# A helical minibinder against a Flavobacterium LVIVD repeat protein

The starting design is a 92-residue helical minibinder. Its helices 3 and 4 lie against a strand and nearby loops of the target, an LVIVD repeat-containing protein from Flavobacterium, while helices 1, 2 and 4 and part of helix 3 meet the target's N-terminal segment. Every structure and binding effect here, however plausible, is a prediction and not a measurement.

Target sequence: MKKTVLLLLGSILFVSCWPTTDPNDFPRQEYQPVIITRSALETSIVFQNTQPIVKSGKIYIKGDLMFINDVNKGFHVYDYANPSKPERLYFIKAPGATDLAIKGNTLYINQAVDLVTATFDPTTKIFKVTNRNKNVFPQKQAPNGTFGYTKDNEIIIDWNLKK

Starting design: MSLEELLKRAFAEAFGVDIEEVVERHKAVEEKINRGEFGPEDLPFFLKFFRAMAEVMEEADELSEEERRRLEELYDEVNEEYQPEFVKLLDQ

Computed backbone of the complex, before any changes:
């Protein structure tokens, strides 16, 4: 933490090699996949009332909006217009989603193996799914690198640690 | 424009002070984090920090492919290091 923070502002003046996590340092724990059908995946993206953050992921900002990924669950949306008092707006349920890209009023969501496109209405602050490019990303691997077996209509959206 | 110039401009703009003062404020917050003394009063620093990063990300198309890759790695590191503390303060 301390070194990374110093390196960040140090990079404003001079950029050097960043420390990285050793990719061969996987935990030796067992995982089981969370699987849904393709039809469930394709109807799974919905708006919900605000909810607590469970496993926070990356933060994305566009204009006065802040999106916080909840890993493999969706995105929390905040009104960021007052940076001293961000306000929760809603949650976007998106099983298997880990990343978001924003260009203008268009959102691109990596939902499991699919790329989902949505448009955002800046007046209502609500998005609407407009397209789905199926099977463009590889199947999710467990954190320890394990591959899951799935039938033709099955999609891995998450991996849970076995007890 | 270079990644360094974008970063300096975005951070100075987000904080409303020159880059040397941003660095001083960053050190002060880092010391508070190391002592476990950060709290809700530190929320504006984190929000301005993420706003500056978002501004640089919006202008990433002006960077070389190599500089964009470095920026994405930097953004991932910032999220990994600051996001847990920020979320904790945000949810108070």
């Amino acid at each position: 933490m301390k070194k990374t923070v110093l390196l960040l502002l140090g990079s404003i003046l001079f950029v050097s090699c960043w420390p990285t996590t050793d990719p061969n340092d996987f935990p030796r724990q067992e995982y089981q996949p969370v699987i849904i059908t393709r039809s469930a995946l394709e109807t799974s993206i919905v708006f919900q009332n605000t909810q607590p953050i469970v496993k926070s992921g990356k933060i994305y900002i566009k204009g006065d909006l802040m999106f916080i990924n909840d890993v493999n669950k969706g995105f929390h949306v905040y009104d960021y217009a007052n940076p001293s008092k961000p306000e929760r707006l809603y949650f976007i349920k998106a099983p298997g989603a880990t990343d978001l890209a924003i260009k203008g009023n268009t959102l691109y969501i990596n939902q499991a193996v699919d790329l989902v496109t949505a448009t955002f209405d800046p007046t209502t602050k609500i998005f609407k799914v407009t397209n789905r490019n199926k099977n463009v990303f590889p199947q999710k691997q467990a954190p320890n690198g394990t591959f899951g077996y799935t039938k033709d209509n099955e999609i891995i959206i998450d991996w849970n640690l076995k007890k | 424009m270079s990644l360094e110039e974008l970063l300096k401009r975005a951070f100075a703009e987000a904080f409303g002070v020159d880059i040397e003062e941003v660095v001083e404020r960053h050190k002060a917050v880092e010391e508070k984090i190391n002592r476990g003394e950060f709290g809700p009063e530190d929320l504006p620093f984190f929000l301005k920090f993420f706003r500056a990063m978002a501004e640089v990300m919006e202008e990433a198309d002006e960077l070389s492919e190599e500089e964009r890759r470095r920026l994405e790695e930097l953004y991932d590191e910032v999220n990994e290091e600051y996001q847990p503390e920020f979320v904790k303060l945000l949810d108070q």

Edits are always to the binder, and each candidate is built on the best design so far.

## Helix 1 and the face of helix 4

Glu4 in helix 1 rests on target Ile12 and Leu13, and Pro44 in helix 3 grazes target Ser84. Do Glu4Ile and Pro44Asn make the binder less effective? No, it is predicted to be about equally effective. The pose shifts, Ile4 finds no steady partner, and Asn44 meets target Pro83.

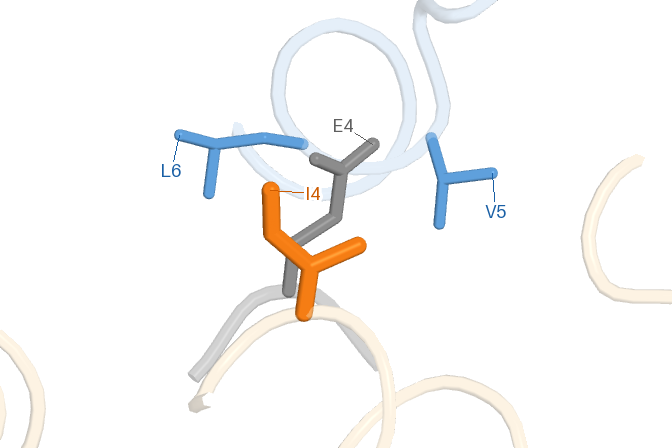
Glu4Ile near target Val5 and Leu6, with the old side chain gray, the new one orange and target residues blue. Here and below, any dashes link polar atoms that lie close in one sampled model; the discussion ignores those that don't recur across predictions.

In helix 4, Glu81 brushes target Thr4, and Phe86 lies on target Ile59 and Met66. Would you expect Glu81Met with Phe86Lys to hold the target more firmly? The prediction is less firmly, with no reliable pose. A charge against that nonpolar patch is the likelier culprit, though the edits are not separated.

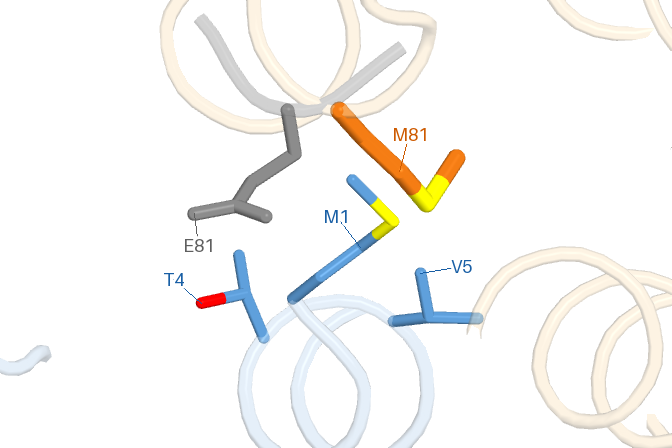
Glu81Met with target Met1, Thr4 and Val5.

Does Glu4Val alone, replacing the side chain on target Ile12 and Leu13, improve binding? No, predicted binding stays about the same. Val4 makes no lasting contact, so the glutamate's packing seems dispensable.

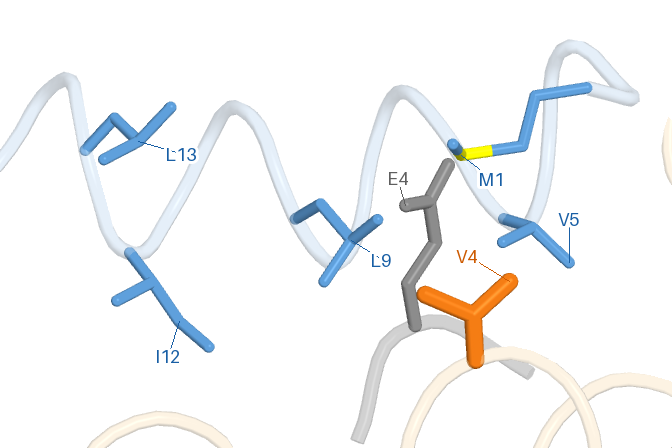
Glu4Val with target Leu9, Ile12 and Leu13.

Leu74 in helix 4 touches target Leu8, and Glu81 skims target Thr4. Do Leu74Trp and Glu81Asp weaken binding? No, the computed result is about level. The pose moves and neither new residue keeps a contact, suggesting that neither old contact is essential here.

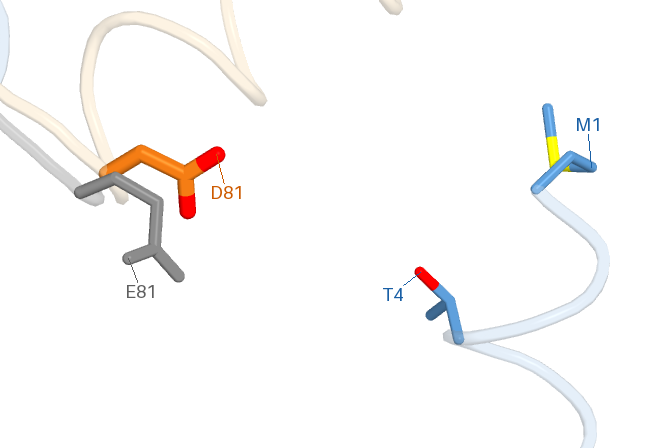
Glu81Asp with target Met1 and Thr4.

Further along helix 4, Glu85 just reaches target Met1, while Leu90 nestles against target Met66, Tyr78 and Pro86. Do you think Glu85Asp with Leu90Phe tightens the grip? No, the modelled grip is far weaker, and no dependable pose emerges. The ring may be too bulky for the leucine's site, although Asp85 could contribute.

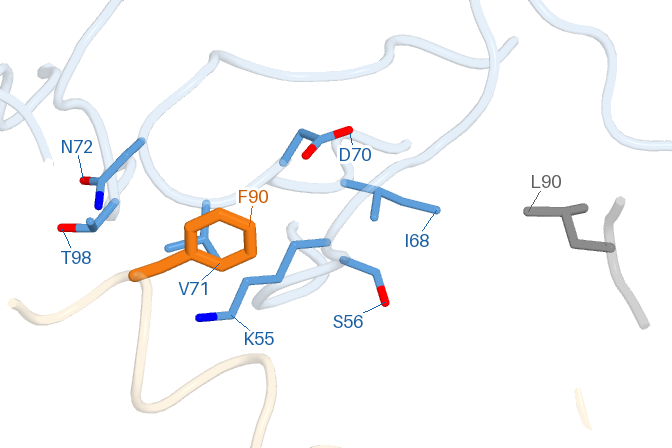
Leu90Phe with target Ser56, Ile68 and Asp70.

Also in helix 4, Tyr75 hydrogen-bonds to the backbone of target Ile59, and Glu77 leans on target Trp18. Do Tyr75Phe and Glu77Ala help? Yes, predicted binding rises greatly, and this becomes the best design so far. In a shifted pose, Phe75 packs against target Tyr60, Ala77 grazes target Ile12 and Leu13, and binder Phe46 gains target Ile59. Shedding a hydroxyl and a charge may let nonpolar surfaces settle together, but neither edit can claim the gain alone.

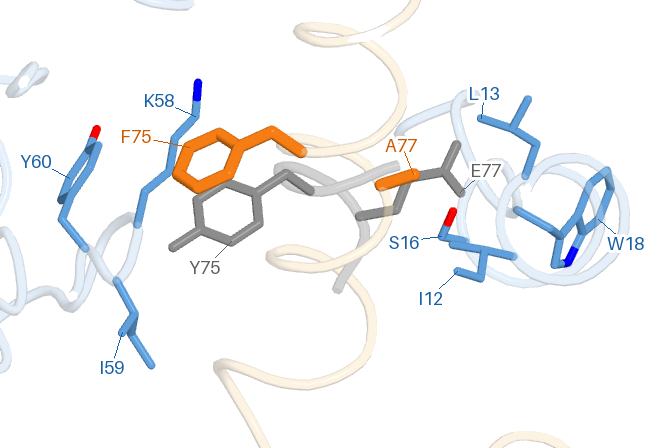
Tyr75Phe and Glu77Ala with target Ile12, Trp18, Ile59 and Tyr60.

## Along the target's strand and N-terminal segment

Phe49 in helix 3 sits on target Leu8 and Ile12. Does Phe49Tyr impair the binder? Yes, it is predicted to be far less effective. Tyr49 holds no steady contact, and binder Phe46 loses target Ile59. A hydroxyl is probably hard to accommodate in these greasy surroundings.

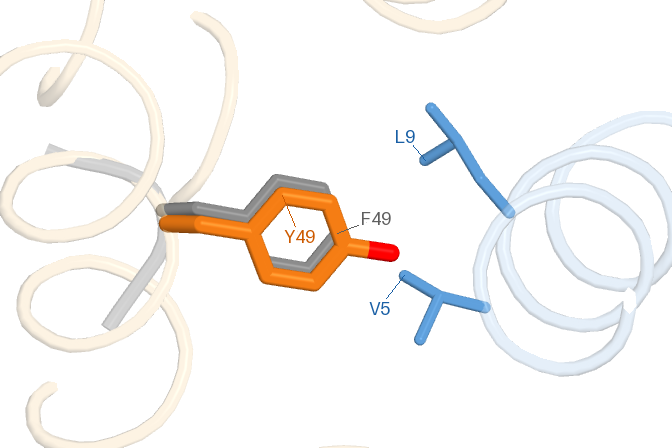
Phe49Tyr with target Val5 and Leu9.

Asp76 in helix 4 forms a salt bridge with target Lys58, and Ala77 lightly touches target Ile12 and Leu13. Might Asp76Val with Ala77Leu bind more firmly? No, far less firmly in the prediction. The pose shifts, Leu77 reaches target Thr4 and Leu8, and Val76 only brushes the lysine. The lost charge pair, the added bulk or both could be responsible.

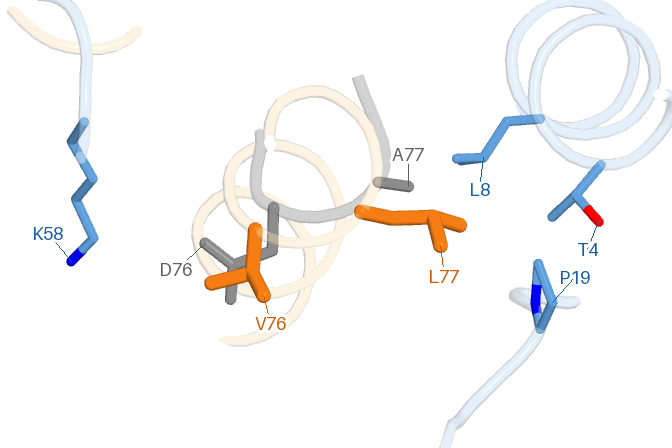
Asp76Val and Ala77Leu with target Thr4, Leu8 and Lys58.

Ala54 in helix 3 rests against target Ile61. Does Ala54Ser bind better? Yes, predicted binding goes up, and the edit is kept. Ser54 hydrogen-bonds to the backbone of target Ile61, and binder Glu58 gains a bond to that of target Gly104. Unlike the last hydroxyl, this one finds a partner, which likely repays the cost of leaving water.

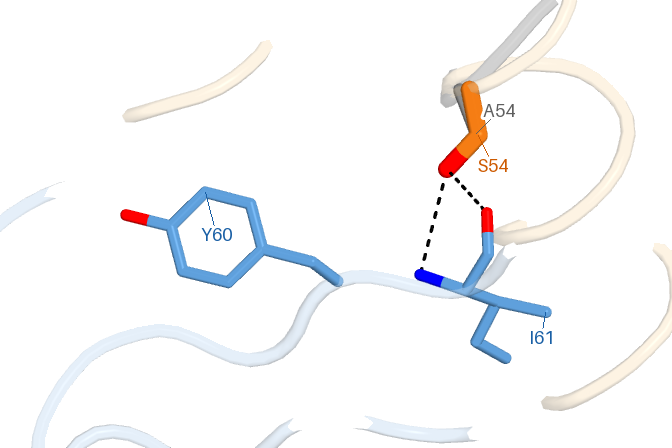
Ala54Ser with target Tyr60 and Ile61.

Leu7 in helix 1 touches target Val5. Asn79 in helix 4 lies against target Lys58 and hydrogen-bonds to the backbone of target Ile59. Do Leu7Met and Asn79Ser hurt? Yes, computed binding falls sharply. The pose moves, Met7 only grazes target Leu9, and Ser79 loses the bond, perhaps because it is too short.

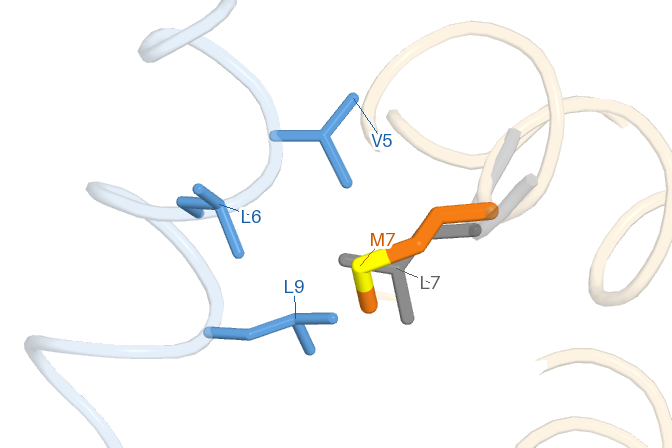
Leu7Met with target Val5, Leu6 and Leu9.

Asp61 in helix 3 pairs with target Lys103, and Phe75 lies on target Tyr60. What about Asp61Phe with Phe75Trp: is the hold firmer? No, it is predicted to be much looser. Phe61 finds no partner, and Trp75 moves onto target Lys58 and Ile59 as the pose shifts. Either the broken salt bridge or the larger ring may be to blame.

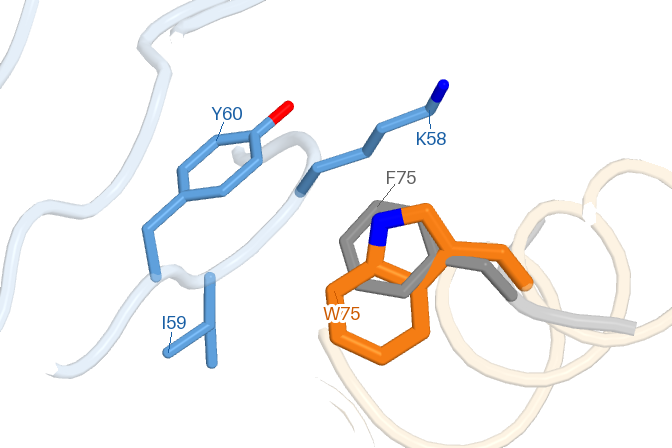
Phe75Trp with target Lys58, Ile59 and Tyr60.

Return to Leu7, on target Val5, and Asn79, on target Lys58 and Ile59. Does Leu7Met with Asn79His improve binding? No, modelled binding is far worse. Met7 meets target Leu8, and His79 keeps the backbone bond, so the contacts do not explain the drop. Asparagine's exact shape may matter, or Met7 may harm both candidates that carry it.

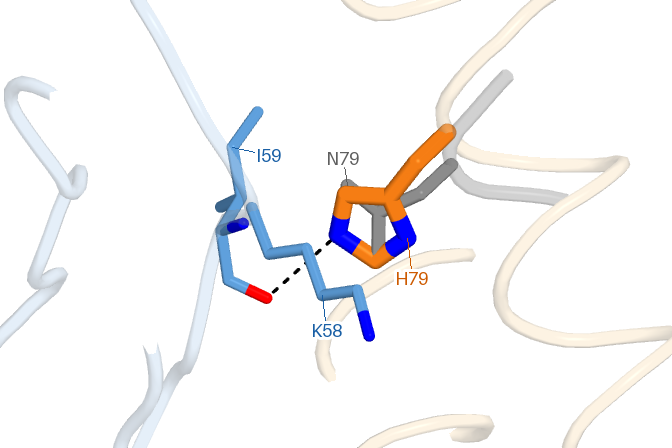
Asn79His with target Lys58 and Ile59.

Glu4 now touches target Val5 and bonds to the backbone of target Lys2, while Glu80 in helix 4 has no steady partner. Do Glu4Gln and Glu80Ile make the binder less effective? Yes, by prediction they do. Gln4 loses its contacts, Ile80 skims target Trp18, and the shifted pose separates binder Gln83 from target Ser56. Position 4 tolerated change earlier, so Ile80 or the different pose may be the cause.

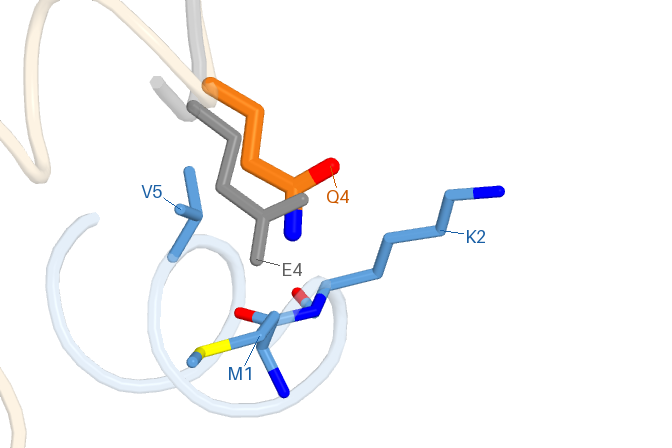
Glu4Gln with target Met1, Lys2 and Val5.

## Helices 3 and 4 against the strands and loops

Met57 in helix 3 makes no steady contact, whereas Phe86 covers target Ile59, Met66, Ile68 and Tyr80. Would you expect Met57Asn with Phe86Val to bind more firmly? Yes, the prediction is firmer, and both edits carry forward. Asn57 stays unengaged, and Val86 keeps only target Ile59. Binder Leu43, Pro44 and Arg51 gain target Pro86, Pro83 and Gly63, respectively, although Phe75 leaves target Tyr60. A smaller, still nonpolar residue may let helix 3 settle against the loops, but Asn57 could share the credit.

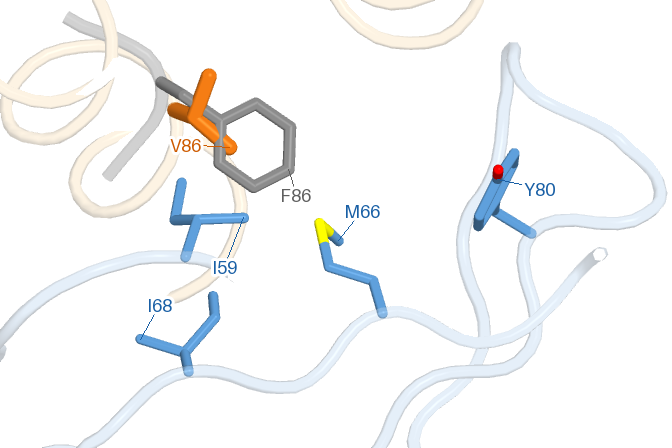
Phe86Val with target Ile59, Met66, Ile68 and Tyr80.

Asn79 still grips target Lys58 and Ile59, and Glu85 has no steady partner. Do Asn79Ala and Glu85Ala help? No, predicted binding is far worse. Neither alanine holds a contact, and binder Ser54 loses its backbone bond too. With Leu7 unchanged this time, the case for asparagine at 79 grows.

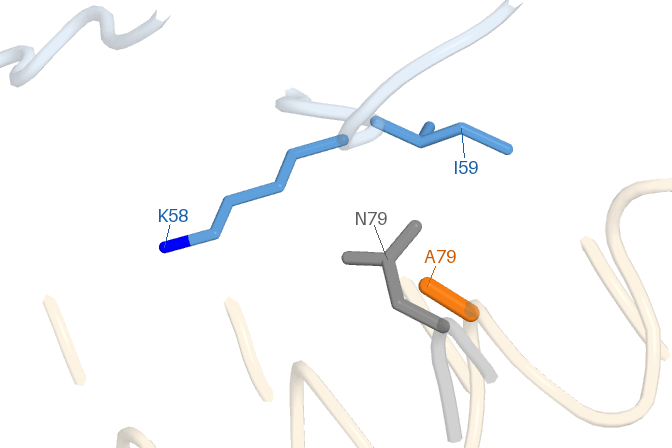
Asn79Ala with target Lys58 and Ile59.

Glu58 in helix 3 forms a salt bridge with target Lys62, and Leu74 touches target Leu9. Do Glu58Arg and Leu74Phe weaken the binder? Yes, greatly, in the prediction. Both contacts vanish. Since position 74 earlier accepted tryptophan, a positive charge placed near the lysine is the likelier cause.

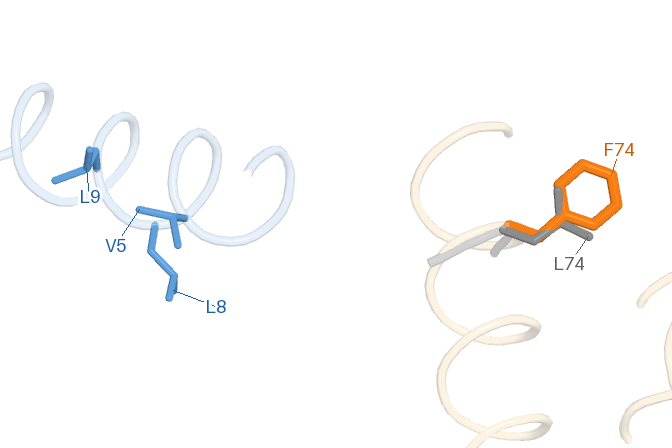
Leu74Phe with target Val5, Leu8 and Leu9.

Phe49 now has no steady target contact, while Leu90 lies on target Tyr78 and Pro86 and bonds through its backbone to target Arg88. Could Phe49Trp with Leu90Ala give a firmer hold? No, the computed hold is far weaker, with no trustworthy pose. Alanine may underfill the leucine's site, and tryptophan may crowd its neighbours.

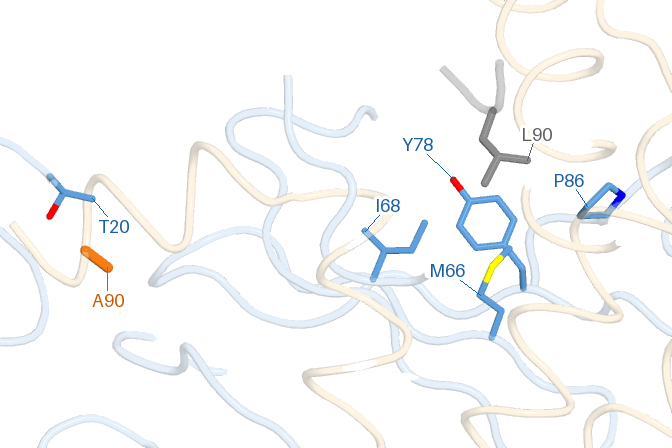
Leu90Ala with target Met66, Tyr78 and Pro86.

## The whole interface

The best design overall carries Ala54Ser, Met57Asn, Tyr75Phe, Glu77Ala and Phe86Val. It is predicted to bind far better than the start, with a confidently modelled interface.

Final design: MSLEELLKRAFAEAFGVDIEEVVERHKAVEEKINRGEFGPEDLPFFLKFFRAMSEVNEEADELSEEERRRLEELFDAVNEEYQPEVVKLLDQ

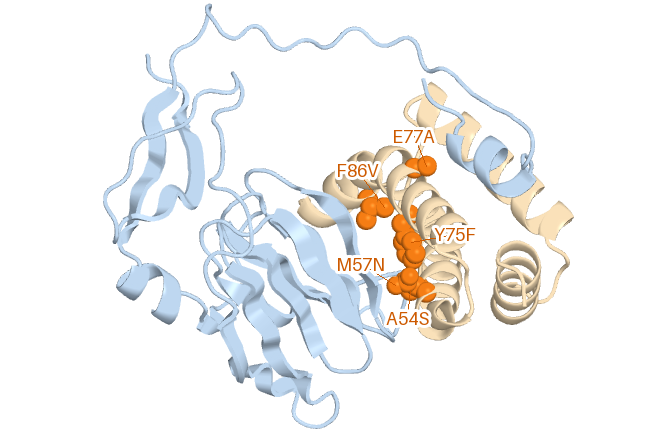
The final complex, with the target pale blue, the binder pale orange and the changed side chains as orange spheres.

The predictions favor compact polar side chains on helices 3 and 4 that bond to the target's backbone: Ser54 to target Ile61, Asn79 to target Ile59, and Gln83 to target Gly57. Around them, they favor acids at binder positions 58, 61 and 76, facing target Lys62, Lys103 and Lys58.

The favored nonpolar contacts are Phe46 and Val86 on target Ile59, Phe50 on target Ile61, and Leu90 on target Tyr78 and Pro86. Phenylalanine at 49 and 75 and alanine at 77 also belong to the preferred design, while position 4 appears to matter little.

The predictions argue against a hydroxyl or extra bulk at 49, a charge at 86, resizing Leu90, replacing Asn79, and removing the acids that meet the lysines. Apart from Phe49Tyr, those warnings come from paired edits, so each remains an inference.